# Side-chain swaps in a minibinder against a DUF4019 protein

The target is a DUF4019 domain-containing protein from Alphaproteobacteria.

Target sequence: MAIDRRLMGCIAAALIWTPAALAAPSLLAPGVEREVVAGDGVTFAPTAVDEEGAIDRFAAYTMALAKRDYDAAYAMLRLSFQASNPRLEWEMNLRKRPALWADGQIRVIRASWYPDPAGQPAGLYAAFDFRGDRKDGTMDCGYVVVHRSAPGSDFTVVRTDASEVPPDLIEDGVPKADVLRQLPCYLGKGIATDF

Starting binder: MTEEQKKILEEIFKKSKEFKEQYEQLLKILSELSQKQLDFFEGLYSGGGSPGFFLLSEEEQKVLKEIYRELFEEEKKKKENQ

This is the structural model for those sequences.
């Protein structure tokens, strides 16, 4: 109750800038699957600060792409990725699919947490599997991985991938659930969706 | 698939049950996929296939992509020959 009234009390500032953050409720609705992948004997649970920071970076990155603000999106990538993926080449690959992120709802369907994974730079990783439904029936299916080196540091984007699922992919003879399980954003987490 | 690829694939499966499940499920349905589905999944797996891919070493990533590429090529040849 009091939280809502405080938000309404900040109407002018909140209304100007909060529309960009409005995807957060649909991104992390109660139905979002949450997973922690940790080493043997390691116990981890993300704090609200961990979740907010990781989700805010995911939202900022996807919004920058939706606005075609490629300078902002590229700046969010890990420096080692930038060194291996020059700005122009990276943008040219993204422009091959100009509709991606621009004309659909992007929903997080699973959030996975990897504290200090072996063989990787130290810190907290979060992977967000997402699904976007375009008006033409095409589905965007993919993920974004973000990483923070230490508490208090900003998350950066360290890996992304996305596929366009054409609306007629499922109509052939393979059962829909089995085909959906082969999509990276599902990975055996049966989201039963008729197309 | 070479013996070295098999060894590396087994190490990948130890790191991620999800990769093992993904691979095994694909094998179950591979012969039933239409040509359109084969083309789509071949493209999909050329990119690695899942968010956990970042946990793999550069060599493991390369080997896994090659294993999938060969798998789809073999299935396409079978369908051409019926």
């Amino acid at each position: 109750m009091a939280i809502d009234r405080r938000l309404m009390g900040c109407i002018a500032a909140a209304l100007i800038w909060t529309p960009a953050a409005l995807a957060a409720p649909s991104l992390l609705a109660p139905g979002v699957e949450r997973e922690v992948v940790a080493g043997d004997g390691v116990t981890f649970a993300p704090t609200a600060v961990d979740e907010e920071g990781a989700i805010d970076r995911f939202a900022a990155y996807t919004m920058a792409l939706a606005k075609r603000d490629y300078d902002a999106a590229y700046a969010m990538l890990r420096l080692s990725f930038q060194a291996s993926n020059p700005r122009l080449e990276w943008e040219m690959n993204l422009r091959k699919r100009p509709a991606l992120w621009a004309d659909g709802q992007i929903r997080v369907i699973r959030a996975s947490w990897y504290p200090d994974p072996a063989g990787q730079p130290a810190g907290l990783y979060a992977a967000f599997d997402f699904r976007g439904d375009r008006k033409d029936g095409t589905m965007d299916c993919g993920y974004v991985v973000v990483h923070r080196s230490a508490p208090g540091s900003d998350f950066t984007v360290v890996r992304t991938d996305a596929s366009e699922v054409p609306p007629d992919l499922i109509e052939d003879g393979v059962p829909k659930a089995d085909v959906l399980r082969q999509l990276p954003c599902y990975l055996g987490k049966g989201i039963a969706t008729d197309f | 698939m070479t013996e070295e690829q098999k060894k590396i694939l087994e190490e990948i499966f130890k790191k991620s049950k999800e990769f093992k499940e993904q691979y095994e499920q694909l094998l179950k349905i591979l012969s039933e996929l239409s040509q359109k589905q084969l083309d789509f999944f071949e493209g999909l797996y050329s990119g690695g296939g899942s968010p956990g891919f970042f946990l793999l070493s550069e060599e493991e990533q390369k080997v896994l992509k090659e294993i999938y590429r060969e798998l789809f090529e073999e299935e396409k040849k079978k369908k051409e020959n019926q």

All structures and binding changes here are computed by a model that judges predicted interfaces; none is measured.

## K36E

Following K36E, predicted binding is reduced. Binder K36, on helix 3, lies against target D168 and forms a salt bridge with it. Glutamate puts a negative charge beside that aspartate, probably turning attraction into repulsion, and binder F40 also loses contact with target P166. The starting binder remains the reference, the best design so far.

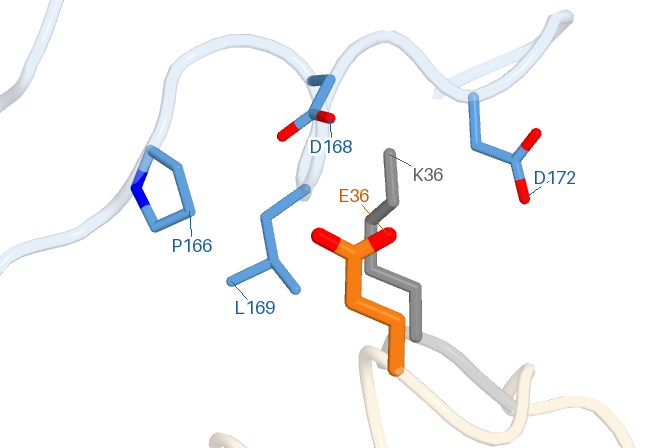
K36E, with the old side chain in gray, the new one in orange, and target P166, D168, L169 and D172 in blue. Each close-up shows one of several predicted models, with close polar atoms joined by dashes; the text goes by what most predictions agree on, which may be fewer bonds.

## F41W

The swap modeled here is F41W, and it appears to impair binding. Binder F41 rests on target V179 and Q182. Tryptophan keeps both and reaches target L183, but binder F40 loses target S163 and P166, and binder K36 no longer packs against target D168. The larger ring may gain its contact by displacing its neighbors on helix 3.

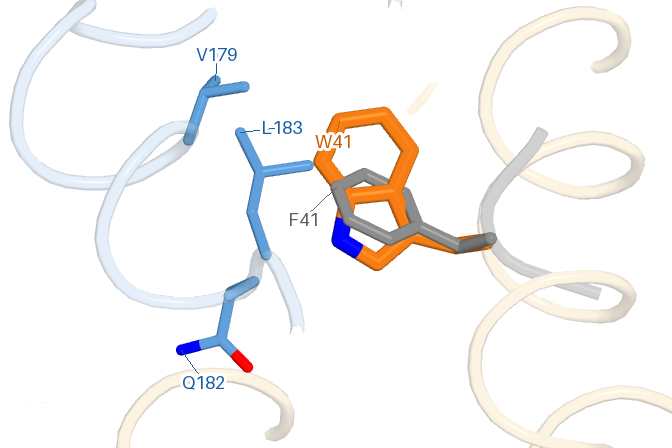
F41W beside target V179, Q182 and L183.

## G52W

If G52W is tested, it should come out level with the reference. Binder G52, on helix 4, only grazes target Y114, whereas tryptophan lies against it. Elsewhere, target Q182 gains a hydrogen bond from the backbone of binder Q22 but loses contact with binder I29. Added bulk alone seems to bring little, and the swap is not kept.

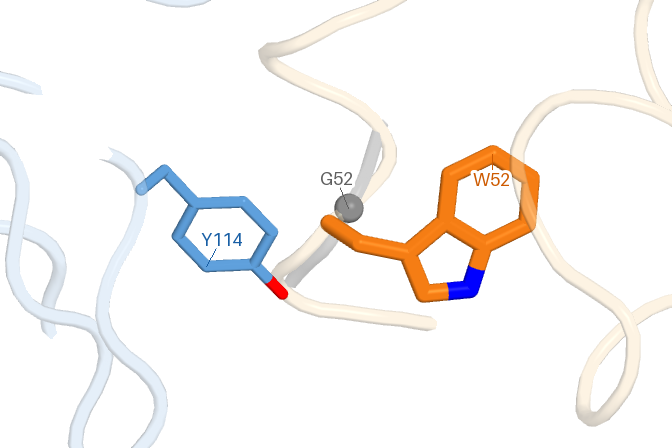
G52W beside target Y114.

## S50N

Following S50N, predicted binding is enhanced. This binder loop residue bonds to target Y143 through its backbone with either side chain. The new contacts arise in the following helix, where binder F54 meets target R159 and the backbone of binder L55 bonds to target Q120. Asparagine may therefore help indirectly, by adjusting how helix 4 sits. The variant becomes the reference.

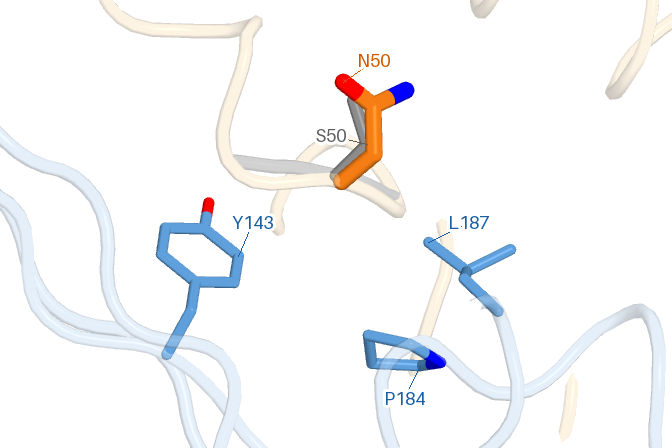
S50N with target Y143, P184 and L187.

## G52E

Modeled next is G52E, which appears to enhance binding. Binder E52 packs against target Y114, as tryptophan does, but also forms a hydrogen bond with it. A carboxylate is a good partner for a tyrosine hydroxyl, and this bond plausibly makes the difference, even though binder P51 and F54 lose packing with target A127 and Q120, respectively. G52E joins S50N in the reference.

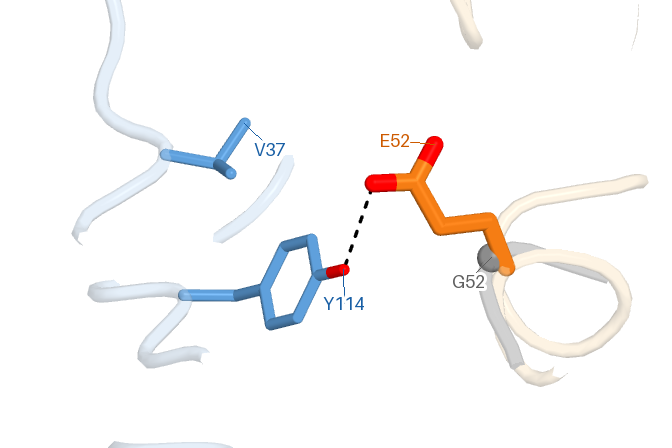
G52E with target V37 and Y114.

## L44T

A test of L44T should find it level with the reference. Binder L44 now only brushes target D161, S163 and Q182, while the smaller threonine settles against target P184. Binder F41 gains target L183, but binder L33 loses target V174. These changes may cancel, and leucine stays in the reference.

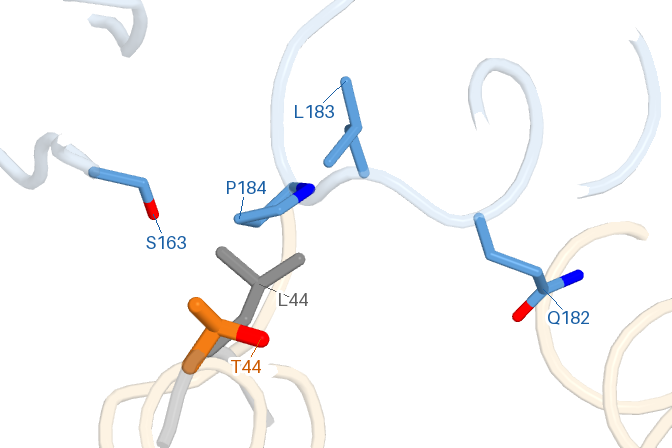
L44T among target S163, Q182, L183 and P184.

## L55E

Following L55E, predicted binding is greatly reduced. Binder L55 covers the rings of target Y114 and P117, and its backbone bonds to target Q120. Glutamate gives up these contacts, presumably because a charged group suits that nonpolar patch poorly. The damage spreads: hydrogen bonds from binder G47, N50 and E52 to target R159, Y143 and Y114, respectively, also disappear.

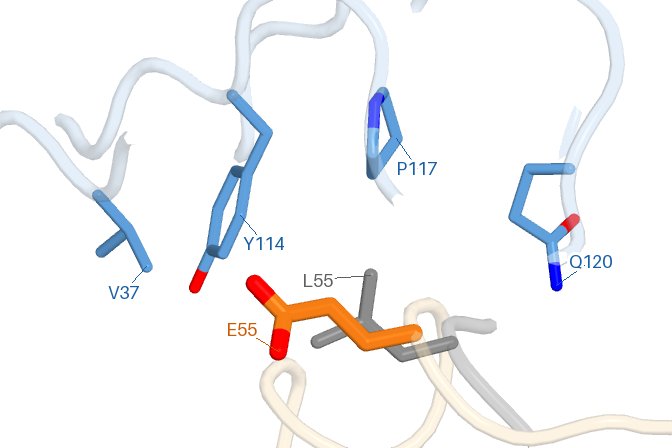
L55E with target V37, Y114, P117 and Q120.

## Q22N/Q25F/E32K/E59K

The combination modeled here is Q22N/Q25F/E32K/E59K, and it appears to leave binding unaffected. Binder F25 lies against target D178 and R181, where glutamine makes little contact, and binder N22 still has a hydrogen bond to target Q182, now through its own backbone. Binder position 32 stays at the fringe, and 59 has no steady partner. The extra packing on helix 2 brings no evident net benefit, and the set is not kept.

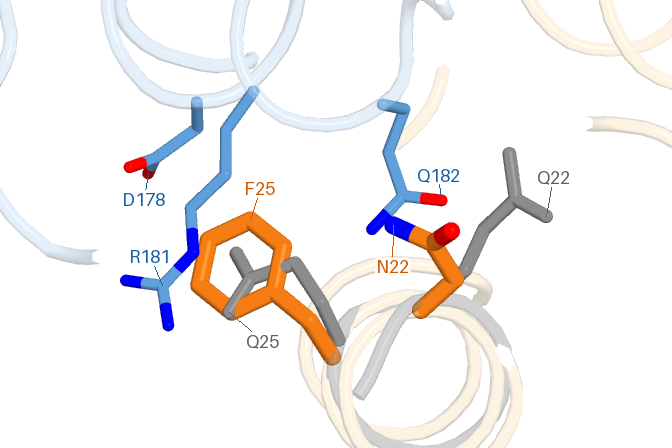
Q25F and Q22N with target D178, R181 and Q182.

## F54L

If F54L is tested, it should fall behind the reference. Binder F54 nestles among target Y114, Y125, V145 and R159. Leucine keeps the first three but loses R159, and it touches target Q120 without the backbone hydrogen bond. Binder N50 and E52 lose their hydrogen bonds too. Despite some new packing nearby, the smaller side chain seems to seat helix 4 less well than the aromatic ring.

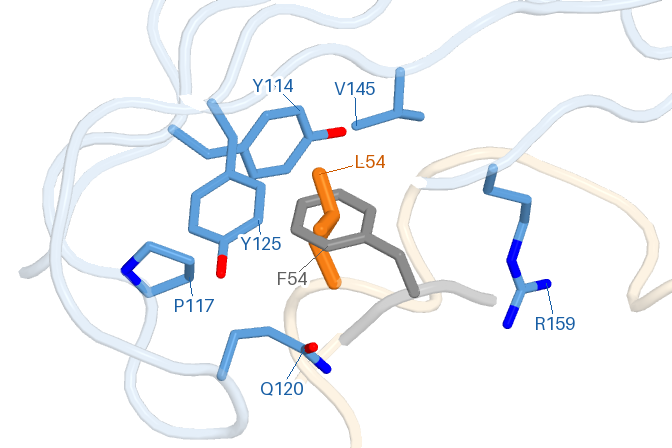
F54L among target Y114, P117, Q120, Y125, V145 and R159.

## L33V/S34D/K36F/N50H

Following L33V/S34D/K36F/N50H, computed binding is reduced. Binder V33 still meets target V174, and binder D34 adds a hydrogen bond to the backbone of target G173. Binder F36 spreads over target P166, D168 and L169 but cannot form the salt bridge, while binder H50 loses the bond to target Y143. Either loss could contribute, though this variant cannot separate them.

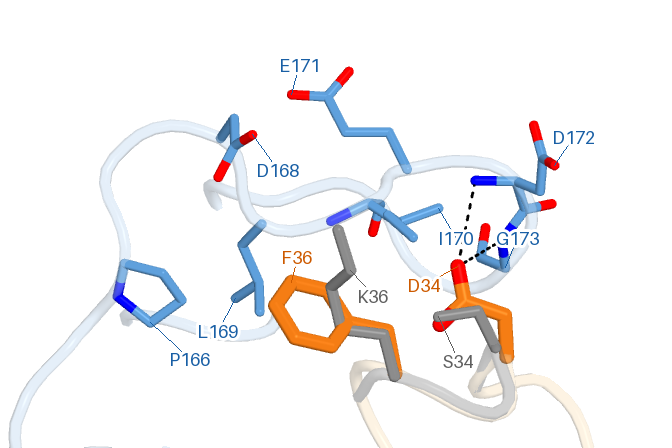
K36F and S34D near target P166, D168, L169 and G173.

## E32K/N50Q/E52G/S57T

When E32K/N50Q/E52G/S57T is modeled, it appears to impair binding. Binder Q50 retains the backbone bond to target Y143, and binder K32 and T57 make little or no contact. Returning binder position 52 to glycine removes both the packing and the hydrogen bond with target Y114. The earlier gain from G52E alone makes this reversal a likely contributor.

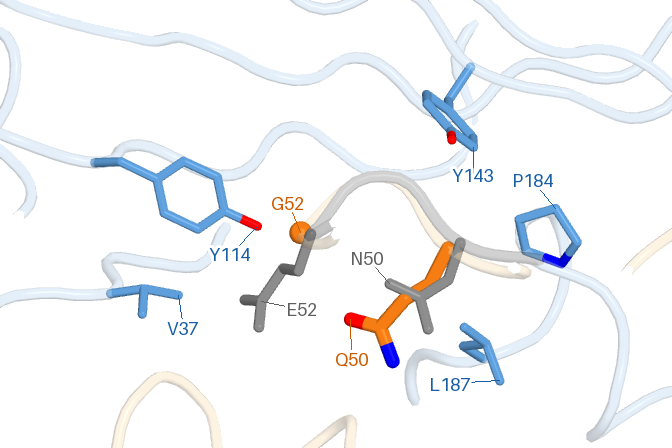
N50Q and E52G with target V37, Y114, Y143 and P184.

## Q37R/G43K/L44T/G47K

If Q37R/G43K/L44T/G47K is tested, it should come out ahead of the reference. Binder G47 offers only a backbone bond to target R159; lysine instead makes a salt bridge with target D161 and a hydrogen bond to the backbone of target A162. Binder R37 gives up glutamine's hydrogen bond to target L169 but packs against both L169 and V179. Binder T44 meets target P184, and binder K43 has no steady partner.

Binder F40, F41 and Y45 also gain contacts, while I29 and L33 lose some. The new charge pair is an attractive explanation, but only L44T has been examined alone, with no clear effect, so the credit belongs to the group. All four swaps enter the reference.

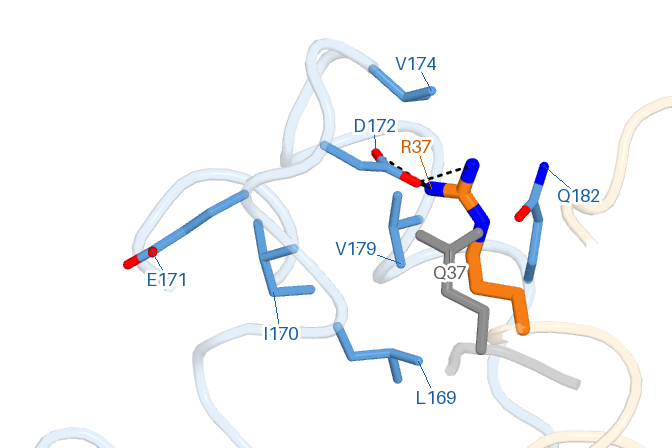
Q37R near target L169, V174, V179 and Q182.

## Q61V

Following Q61V, predicted binding is greatly reduced, and the binder can no longer be placed reliably on the target. Binder Q61 only skims target R159, so its contacts do not explain the result. Valine, branched close to the backbone, is a poor helix former and might disturb helix 5.

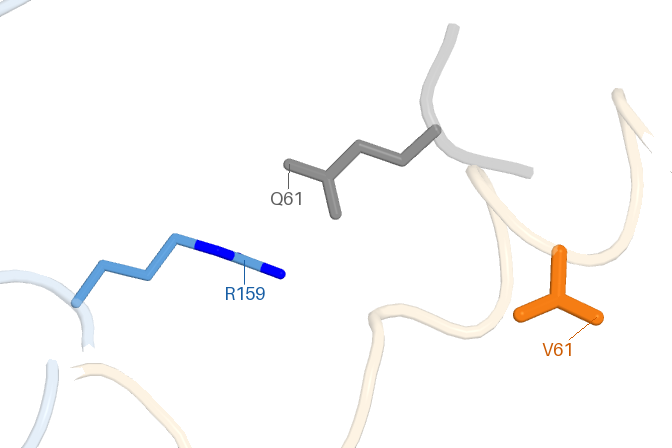
Q61V laid onto the reference pose, near target R159.

## E18W/R37S/F41V/E52Y

The set modeled in this case is E18W/R37S/F41V/E52Y, and it appears to impair binding severely. Binder W18 replaces an unfavorable charge pairing with target E35 by packing and a hydrogen bond, but sacrifices the salt bridge to target R110. The shorter binder S37 scarcely reaches target L169 and V179, and binder V41 loses target L183. Binder Y52 still lies on target Y114 but bonds to target R110 instead. With so many contacts altered, no single swap can be blamed.

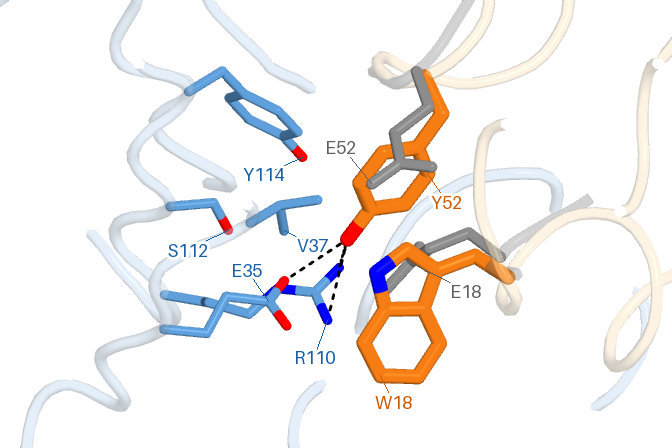
E18W and E52Y with target E35, R110 and Y114.

## I29M

In a test, I29M should trail the reference. Binder M29 keeps isoleucine's contact with target Q182 and adds target D178. Binder E18 and K47 gain polar contacts too, but binder Y45 loses its hydrogen bond to the backbone of target Q182, and binder P51 and F54 lose packing with target D129 and Q120, respectively. The longer side chain may shift the binder at a net cost.

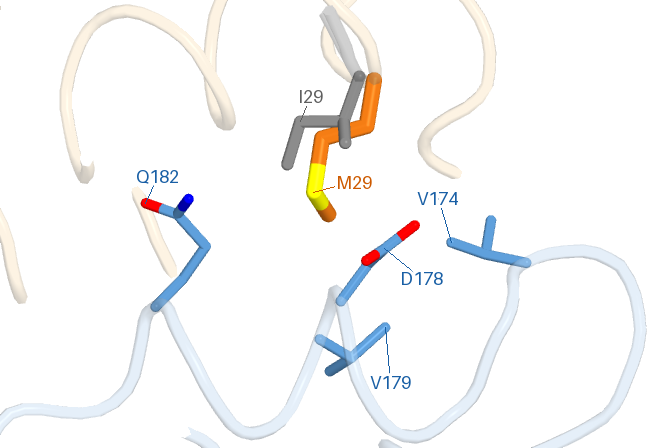
I29M with target V174, D178, V179 and Q182.

## L56I

Following L56I, predicted binding is sharply reduced, and no trustworthy bound arrangement emerges. Binder L56 sits in the loop after helix 4 and has only glancing contact with target Q120, too little to explain the loss. Moving the side-chain branch nearer the backbone may upset the loop's shape or the binder's own packing.

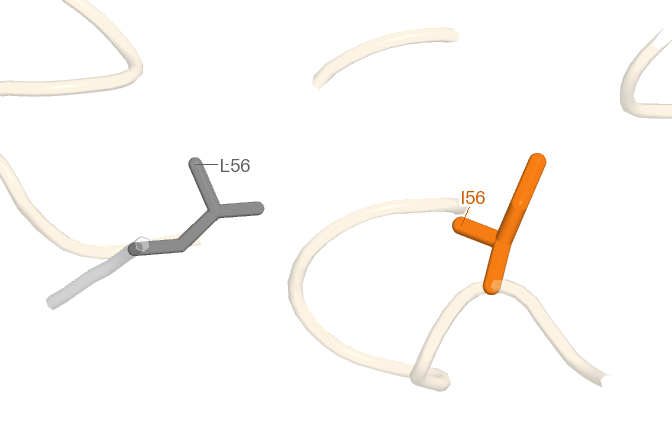
L56I laid onto the reference pose, with no target residue close enough to draw.

## Q37R/G43K/L44T/G47K/S50N/G52E

The best design overall carries S50N, G52E and Q37R/G43K/L44T/G47K. It is predicted to bind far better than the starting binder, and its interface is modeled with confidence.

Final binder: MTEEQKKILEEIFKKSKEFKEQYEQLLKILSELSQKRLDFFEKTYSKGGNPEFFLLSEEEQKVLKEIYRELFEEEKKKKENQ

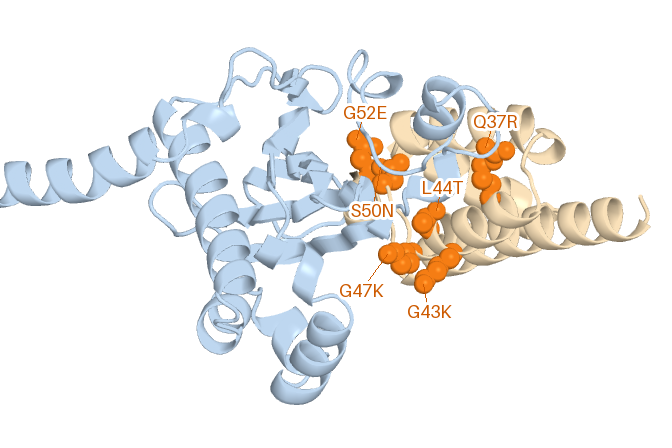
The final complex, with the target in pale blue, the binder in pale orange and the changed side chains as orange spheres.

The predictions favor an interface carried by binder helices 3 and 4. On helix 4, they favor aromatic F54 among target Y114, Y125, V145 and R159, nonpolar L55 over target Y114 and P117, and E52 as a hydrogen-bond partner for target Y114. Asparagine is preferred at binder position 50, apparently for indirect reasons.

On helix 3, binder F40, F41 and Y45 supply aromatic packing, with phenylalanine preferred to tryptophan at 41. Long, positive side chains at binder positions 37 and 47 are favored as part of a group, K47 pairing with target D161. Lysine is also preferred to glutamate at binder position 36, although its salt bridge is absent from the final model.

The predictions argue against negative charge at binder positions 36 and 55, a smaller side chain at 54, and methionine at 29. They also favor preserving binder L56 and Q61, where even modest swaps are costly despite little direct contact with the target.